Designing an antibody against an archaeal transposase

The target is a transposase from Euryarchaeota, or possibly one domain of it: MKTLPMKRDQSGQKVTVACADKEVSVYSHCAYCKHCEGVQIRKRVISTPQKEKISGISKGTSEDDDLLNSQMMFNTLIRDGDSIVCSDDENQGYTSMYSY

The site is mostly helical, mixing exposed leucine, methionine and tyrosine with polar and charged residues. The starting binder is an antibody Fv: VH: EVQLVQSGAEVKKPGASVKVSCKASGYTLANMHMHWVRQAPGQGLEWIGGIALIIGLTVYRRKFQGRVTMTADTSTSTVYMELSSLRSEDTAVYYCARDNGSIPMPVWGQGTLVTVSS VL: DVQVTQSPSSLSASVGDRVTITCRSSQSVLFYGLYNMLSWYLHKPGKAPQLLIYEASKRQSGVPDRFSGSGSGTDFTLTISSLQPEDFATYYCMQDLKLPFTFGQGTKVEIK

This is the structural model for those sequences.
Amino acid sequence: MKTLPMKRDQSGQKVTVACADKEVSVYSHCAYCKHCEGVQIRKRVISTPQKEKISGISKGTSEDDDLLNSQMMFNTLIRDGDSIVCSDDENQGYTSMYSY
Amino acid sequence: EVQLVQSGAEVKKPGASVKVSCKASGYTLANMHMHWVRQAPGQGLEWIGGIALIIGLTVYRRKFQGRVTMTADTSTSTVYMELSSLRSEDTAVYYCARDNGSIPMPVWGQGTLVTVSS
Amino acid sequence: DVQVTQSPSSLSASVGDRVTITCRSSQSVLFYGLYNMLSWYLHKPGKAPQLLIYEASKRQSGVPDRFSGSGSGTDFTLTISSLQPEDFATYYCMQDLKLPFTFGQGTKVEIK
């Protein structure tokens, strides 16, 4: 597990992290990556909502139609997020948490 | 700057289908969540459904389930909403709108008037 | 679904007036104890809706500072401190805590 500090532009709308030696957008990259384990806000870490929802669906404890909502929840967490908690210890880069 | 440009007004008979397009400018389509909202004459705004463009994941409001399909063509940066089995109460202006990160629907298309009449 | 209800349905006002519109949700729209997921939109005939306020009190870029939002949980207020000629429109609150997004019925602000 590693922590990727977020960088924000002057508007606060562009939010990036260093992923495998590249600067990538959190909203279009980490939001869909299976290595994204959570968002750190100060000392609190909130688990990636869409990843928890996918796990709940495969175990039969959640419905598919909540998945888009959980993606939106992730974007809301990014607003005050300090860092992405990432499981890409070997720097392999983006891997989709959704099917091939 | 992302702009959303919709297809032109449509006149349809009851029972027909309509397919409205929404073209996004720029390379940011893949990191957008797109929504469709309508307003019938004399009525308020009504959310129809949404799509997460990177993964093609859709959710529709229950009253439209089975009559609405939302799709995307990333090669043309275009999102579509198709509404079938049209009724007179489907007469409305249909808007596409996109999220901007955590900000809900700050960018809207110009609207598409769909008129359903015999 | 989360229901949202606006008050009043319409009002008449003059340029320069202070205007307040209220919105109540059927359940709390507080997200993780952090954000109130309640937005305000302005809508004029023949134009697309315009986002004014998000997260109850955050003003969207380009929106004049005469527009402000307040409230928490279930009770929210949009305030226009000094009404301008371009502010005559219909205003909607919307909750974005859960899909489906749901709008209030709207408040029409008319010239007196």

The prefixes H: and L: mark the binder's heavy and light chains, each numbered sequentially, and target residues have no prefix. All structures and binding effects here are computed predictions, not experimental findings. Each step mutates the reference, the best design so far.

1. H:Gly101 grazes Tyr27 and Asn75, and L:Glu55 forms a salt bridge with Arg79. What follows from phenylalanine in place of H:Gly101 and glutamine in place of L:Glu55? Prediction: computed binding holds steady. The ring meets Gln13 and Tyr27, perhaps offsetting the lost salt bridge.

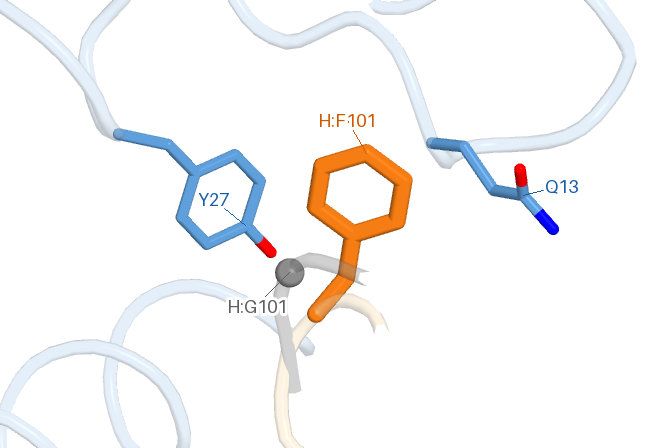
Phenylalanine (orange) in place of H:Gly101 (gray), with target residues Gln13 and Tyr27 (blue). These views use one predicted model apiece and draw its polar contacts as dashes; the text goes by what most predictions agree on, which may be fewer bonds.

2. L:Leu99 touches Leu68 and Met72, and its backbone hydrogen-bonds to Asn69. What does isoleucine in place of L:Leu99 do? Prediction: no appreciable change. Isoleucine trades Met72 for Asp65 and Asn69 but keeps Leu68 and the backbone bond, so either shape seems to fit.

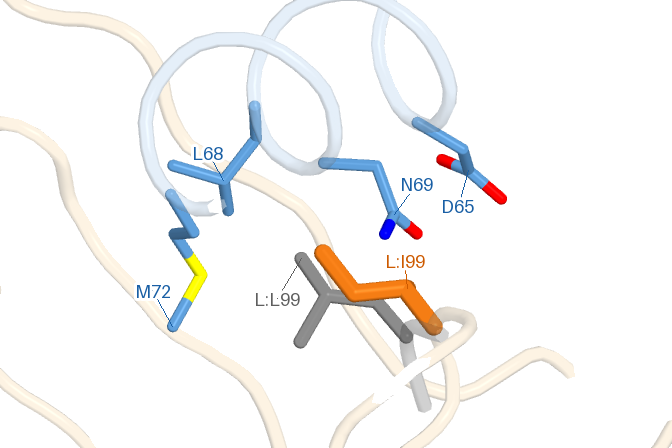
Isoleucine in place of L:Leu99, with Leu68, Asn69 and Met72.

3. L:Phe31 lies against Met73, Thr76 and Leu77, while L:Leu34 brushes Ile41. How do isoleucine in place of L:Phe31 and glycine in place of L:Leu34 fare? Prediction: a large predicted loss. The complex cannot be modelled reliably, so no contacts explain it.

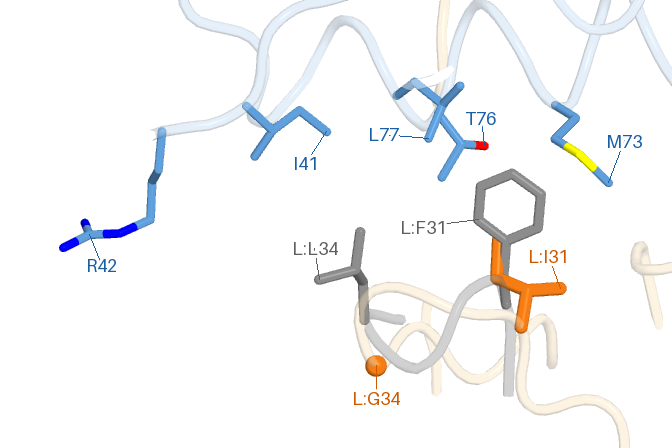
Isoleucine in place of L:Phe31 and glycine in place of L:Leu34, with Ile41, Met73 and Leu77.

4. H:His33 hydrogen-bonds to Tyr32 and touches Gln71 and Met72; L:Tyr35 touches Thr76 and hydrogen-bonds to Asp80. What about valine in place of H:His33 and phenylalanine in place of L:Tyr35? Prediction: computed binding stays level. Both hydrogen bonds disappear, but valine reaches Leu68 and phenylalanine Leu77, which may compensate.

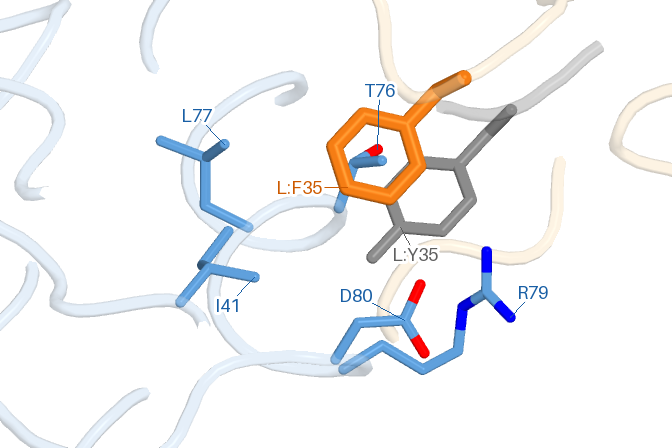
Phenylalanine in place of L:Tyr35, with Thr76, Leu77 and Asp80.

5. H:Asn31 skims Tyr27 and Ser28. Does tyrosine in place of H:Asn31 matter? Prediction: about the same. The ring rests on both, but H:Ile54 loses Ser28, suggesting an even trade.

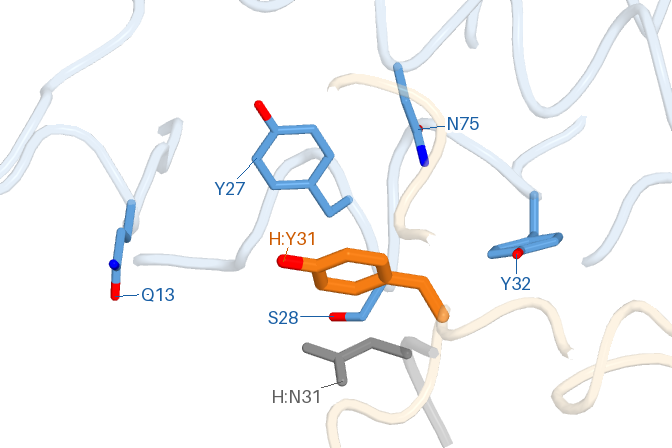
Tyrosine in place of H:Asn31, with Tyr27 and Ser28.

6. H:Ile54 contacts Ser28 and Tyr32; L:Tyr32 contacts Ile46, Met73 and Leu77. What comes of tryptophan in place of H:Ile54 and methionine in place of L:Tyr32? Prediction: predicted affinity hardly moves. Tryptophan shifts to Tyr94 and methionine keeps only Ile46, so the other original contacts appear replaceable.

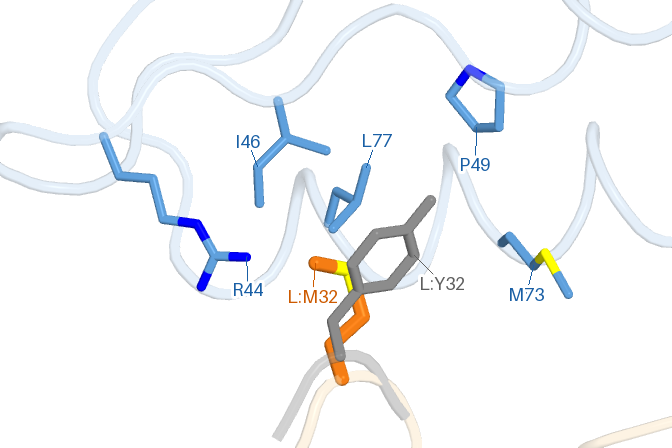
Methionine in place of L:Tyr32, with Ile46, Met73 and Leu77.

7. L:Leu34 only brushes Ile41. What does glycine in place of L:Leu34 do alone? Prediction: computed binding is essentially unchanged. Glycine makes no lasting contact. This points to isoleucine at L:31, alone or in combination, as the problem in step 3.

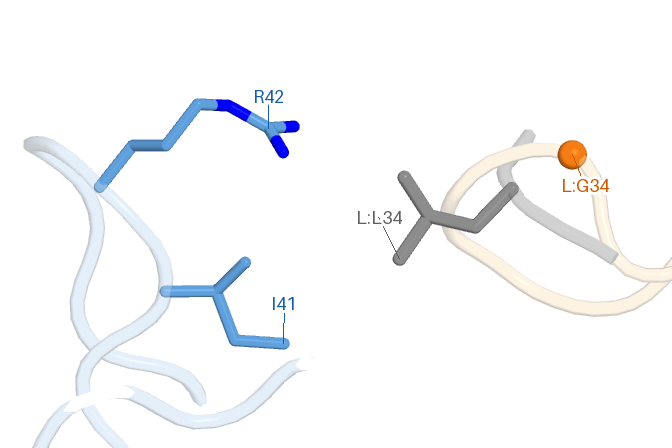
Glycine in place of L:Leu34, with Ile41 and Arg42.

8. H:Ala52 just reaches Leu68, and H:Ile54 contacts Ser28 and Tyr32. How do leucine in place of H:Ala52 and arginine in place of H:Ile54 fare? Prediction: neither gain nor loss. Leucine meets Tyr32, Leu68 and Gln71; arginine keeps Tyr32 and hydrogen-bonds to Tyr94 and the Ser28 backbone. Why these extra contacts bring no benefit is unclear.

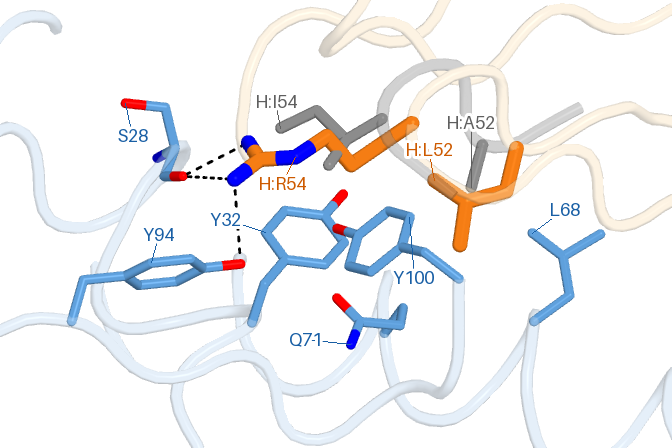
Leucine in place of H:Ala52 and arginine in place of H:Ile54, with Tyr32, Leu68 and Tyr94.

9. H:Ile54 touches Ser28 and Tyr32, and L:Lys58 sits near the similarly charged Arg79. What follows from arginine in place of each? Prediction: a predicted gain, and this becomes the reference. H:Arg54 repeats its step 8 contacts, while L:Arg58, still near Arg79, forms a salt bridge with Asp80. Arginine's reach and multiple hydrogen-bond donors may suit both spots, but neither mutation is tested alone.

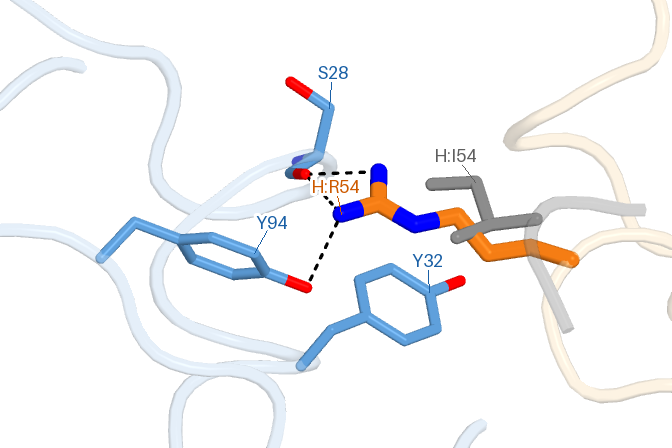
Arginine in place of H:Ile54, with Ser28, Tyr32 and Tyr94.

10. H:Gly50 grazes Leu68, and H:Ile103 grazes Arg79. What about leucine in place of H:Gly50 and aspartate in place of H:Ile103? Prediction: computed binding stays put. Leucine meets Leu68 and Met72, and aspartate pairs with Arg79, but H:His33 loses Leu68 and Gln71, possibly cancelling any benefit.

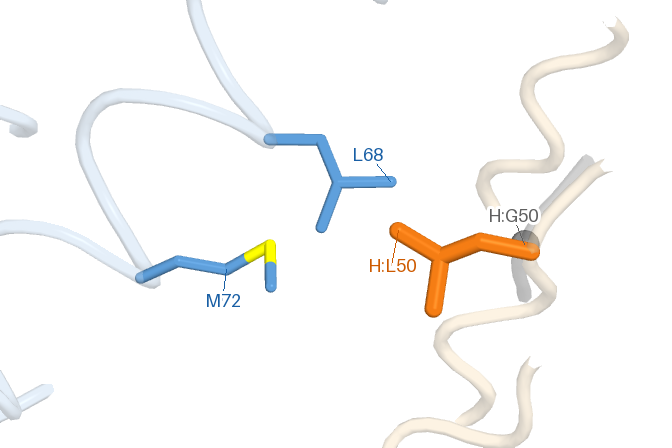
Leucine in place of H:Gly50, with Leu68 and Met72.

11. L:Arg58 pairs with Asp80 near Arg79, and L:Phe101 touches Met72. What do lysine in place of L:Arg58 and tyrosine in place of L:Phe101 do? Prediction: predicted affinity falls. The salt bridge and Met72 contact both survive, but H:His33 and H:Leu57 lose Leu68. The cause may be an indirect shift from either mutation.

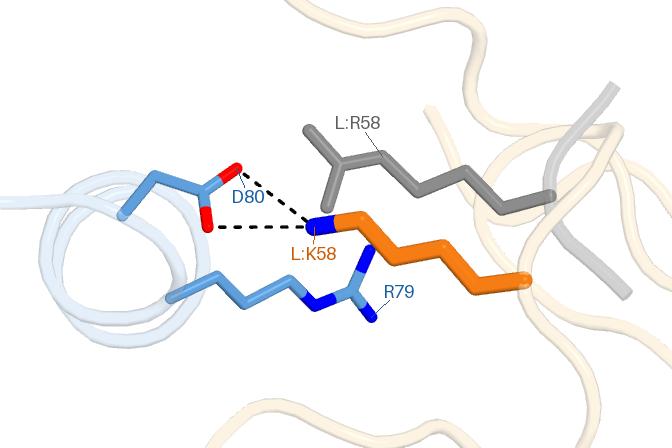
Lysine in place of L:Arg58, with Arg79 and Asp80.

12. L:Met37 touches Thr76, and L:Glu55 pairs with Arg79 but lies near the negative Asp80. How do phenylalanine in place of L:Met37 and isoleucine in place of L:Glu55 fare? Prediction: little difference. The ring adds Met73 and the salt bridge goes; as in step 1, that bridge seems replaceable.

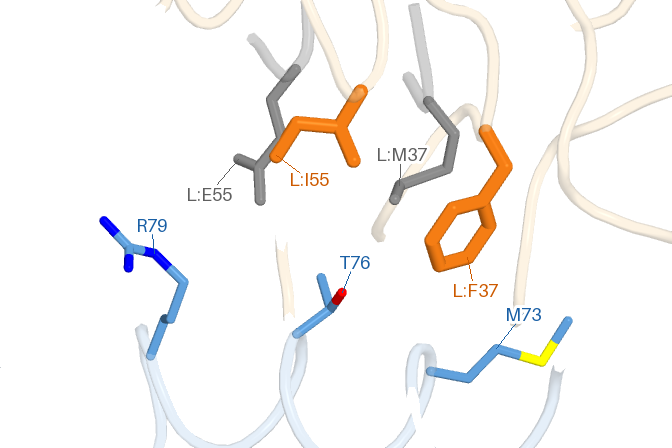
Phenylalanine in place of L:Met37 and isoleucine in place of L:Glu55, with Met73, Thr76 and Arg79.

13. L:Phe31 now rests on Met73 and Leu77. What does methionine in place of L:Phe31 do? Prediction: computed binding goes up, and the mutation joins the reference. Methionine touches Met73 and Thr76, while L:Tyr32 picks up Leu77. A flexible, unbranched side chain may settle against this helix more easily than phenylalanine or the short, branched isoleucine.

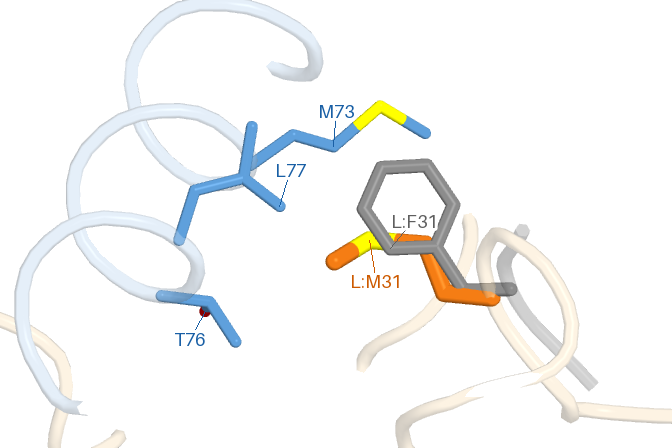
Methionine in place of L:Phe31, with Met73, Thr76 and Leu77.

14. H:Asn31 contacts Ser28, and L:Lys98 brushes Asn69. What comes of leucine in place of H:Asn31 and asparagine in place of L:Lys98? Prediction: predicted affinity holds. Both new residues only skim those partners, suggesting peripheral positions.

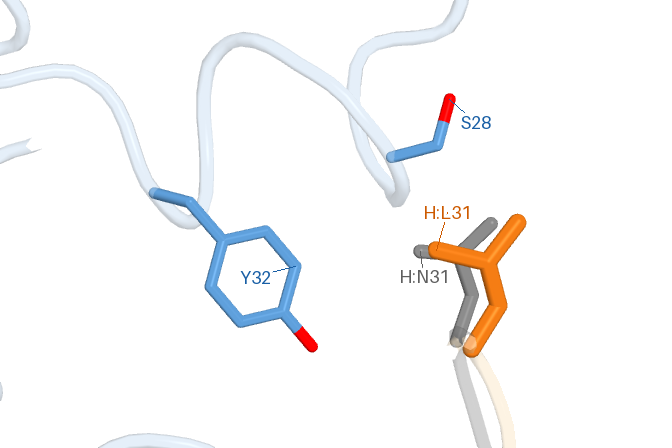
Leucine in place of H:Asn31, with Ser28 and Tyr32.

15. H:His33 touches Leu68 and Gln71; L:Met31 touches Met73 and Thr76. What follows from tyrosine in place of each? Prediction: predicted affinity rises, and both enter the reference. H:Tyr33 keeps histidine's partners, adds Met72 and hydrogen-bonds to Tyr32, while L:Tyr31 keeps only Met73. The longer ring at H:33 plausibly links two parts of the site, though the gain belongs to the pair.

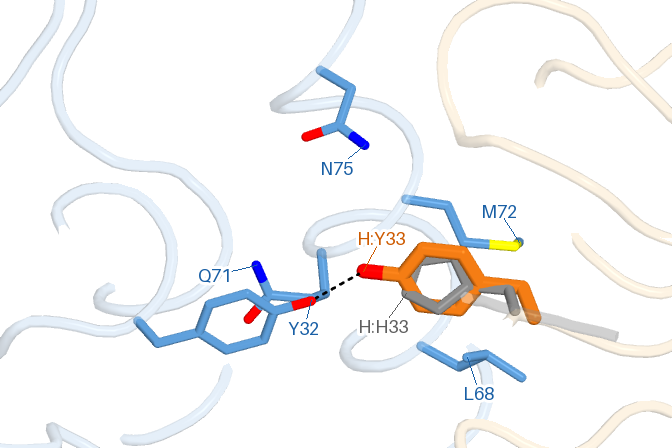
Tyrosine in place of H:His33, with Tyr32, Leu68, Gln71 and Met72.

16. H:Tyr33 spans Tyr32, Leu68, Gln71 and Met72; L:Tyr35 touches Thr76 and hydrogen-bonds to Asp80. What about histidine in place of H:Tyr33 and asparagine in place of L:Tyr35? Prediction: computed binding goes down. Histidine loses Tyr32 and Met72, and asparagine loses Asp80. Shorter reach at either position could be responsible.

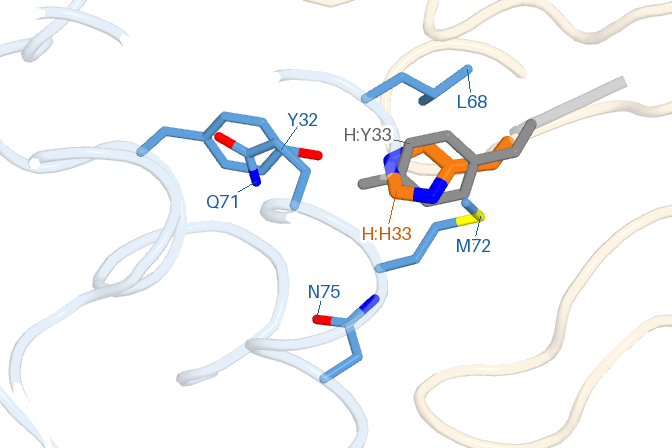
Histidine in place of H:Tyr33, with Tyr32, Leu68, Gln71 and Met72.

17. H:Ile55 lies against Tyr32 and Tyr98. What does serine in place of H:Ile55 do? Prediction: a predicted loss. Serine holds neither ring, and H:Tyr33 loses its hydrogen bond to Tyr32. These aromatic residues probably need a larger, nonpolar partner.

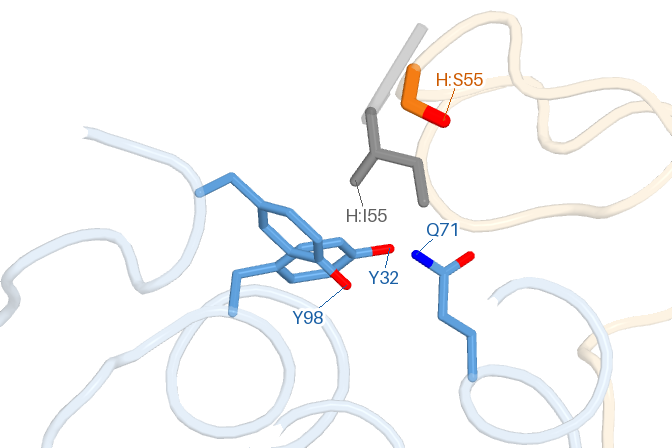
Serine in place of H:Ile55, with Tyr32 and Tyr98.

18. H:Met32 has no stable target contact, and L:Phe101 now just grazes Asn69 and Met72. How do alanine in place of H:Met32 and proline in place of L:Phe101 fare? Prediction: computed binding is much the same. Neither new residue engages the target, so the old side chains apparently contribute little.

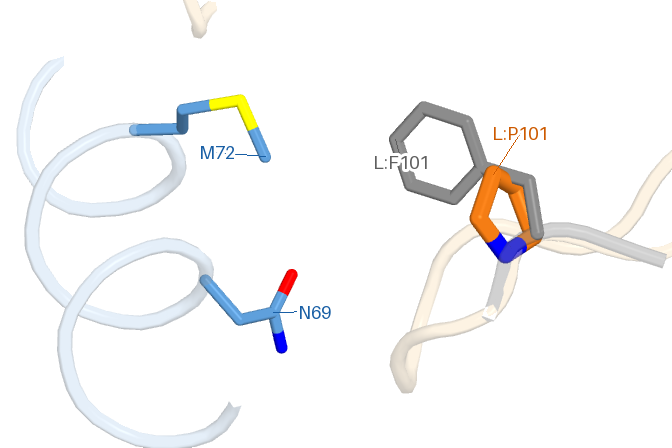
Proline in place of L:Phe101, with Asn69 and Met72.

The best design comes from step 15, with a confidently modelled interface and a large predicted gain over the start. It carries H:Tyr33, H:Arg54, L:Tyr31 and L:Arg58: VH: EVQLVQSGAEVKKPGASVKVSCKASGYTLANMYMHWVRQAPGQGLEWIGGIALRIGLTVYRRKFQGRVTMTADTSTSTVYMELSSLRSEDTAVYYCARDNGSIPMPVWGQGTLVTVSS VL: DVQVTQSPSSLSASVGDRVTITCRSSQSVLYYGLYNMLSWYLHKPGKAPQLLIYEASRRQSGVPDRFSGSGSGTDFTLTISSLQPEDFATYYCMQDLKLPFTFGQGTKVEIK

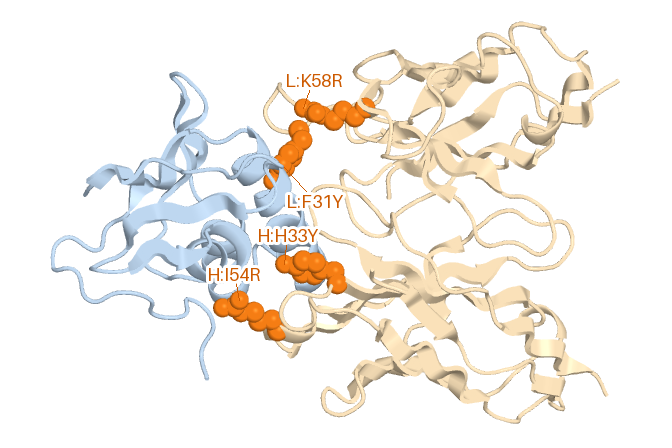
The final complex, with the target pale blue, the binder pale orange and the mutated side chains as orange spheres.

The predictions favor nonpolar cover over Leu68, Met72, Met73 and Leu77, ringed by hydrogen bonds. On the heavy chain, they favor tyrosine at H:33 spanning Tyr32 and Met72, arginine at H:54 reaching Ser28 and Tyr94, and a hydrophobic residue at H:55, with H:Leu57 and H:Val59 covering Leu68. On the light chain, they favor methionine or tyrosine at L:31 against Met73, an aromatic ring at L:35, leucine or isoleucine at L:99, and arginine at L:58, although its Asp80 salt bridge is absent from the final model. The preferences at H:33, H:54, L:35 and L:58, and for tyrosine at L:31, rest on paired mutations.

The predictions argue against serine at H:55 and, less certainly, isoleucine at L:31, asparagine at L:35 and tyrosine at L:101. Extra contacts or a salt bridge to Arg79 do not reliably raise predicted affinity.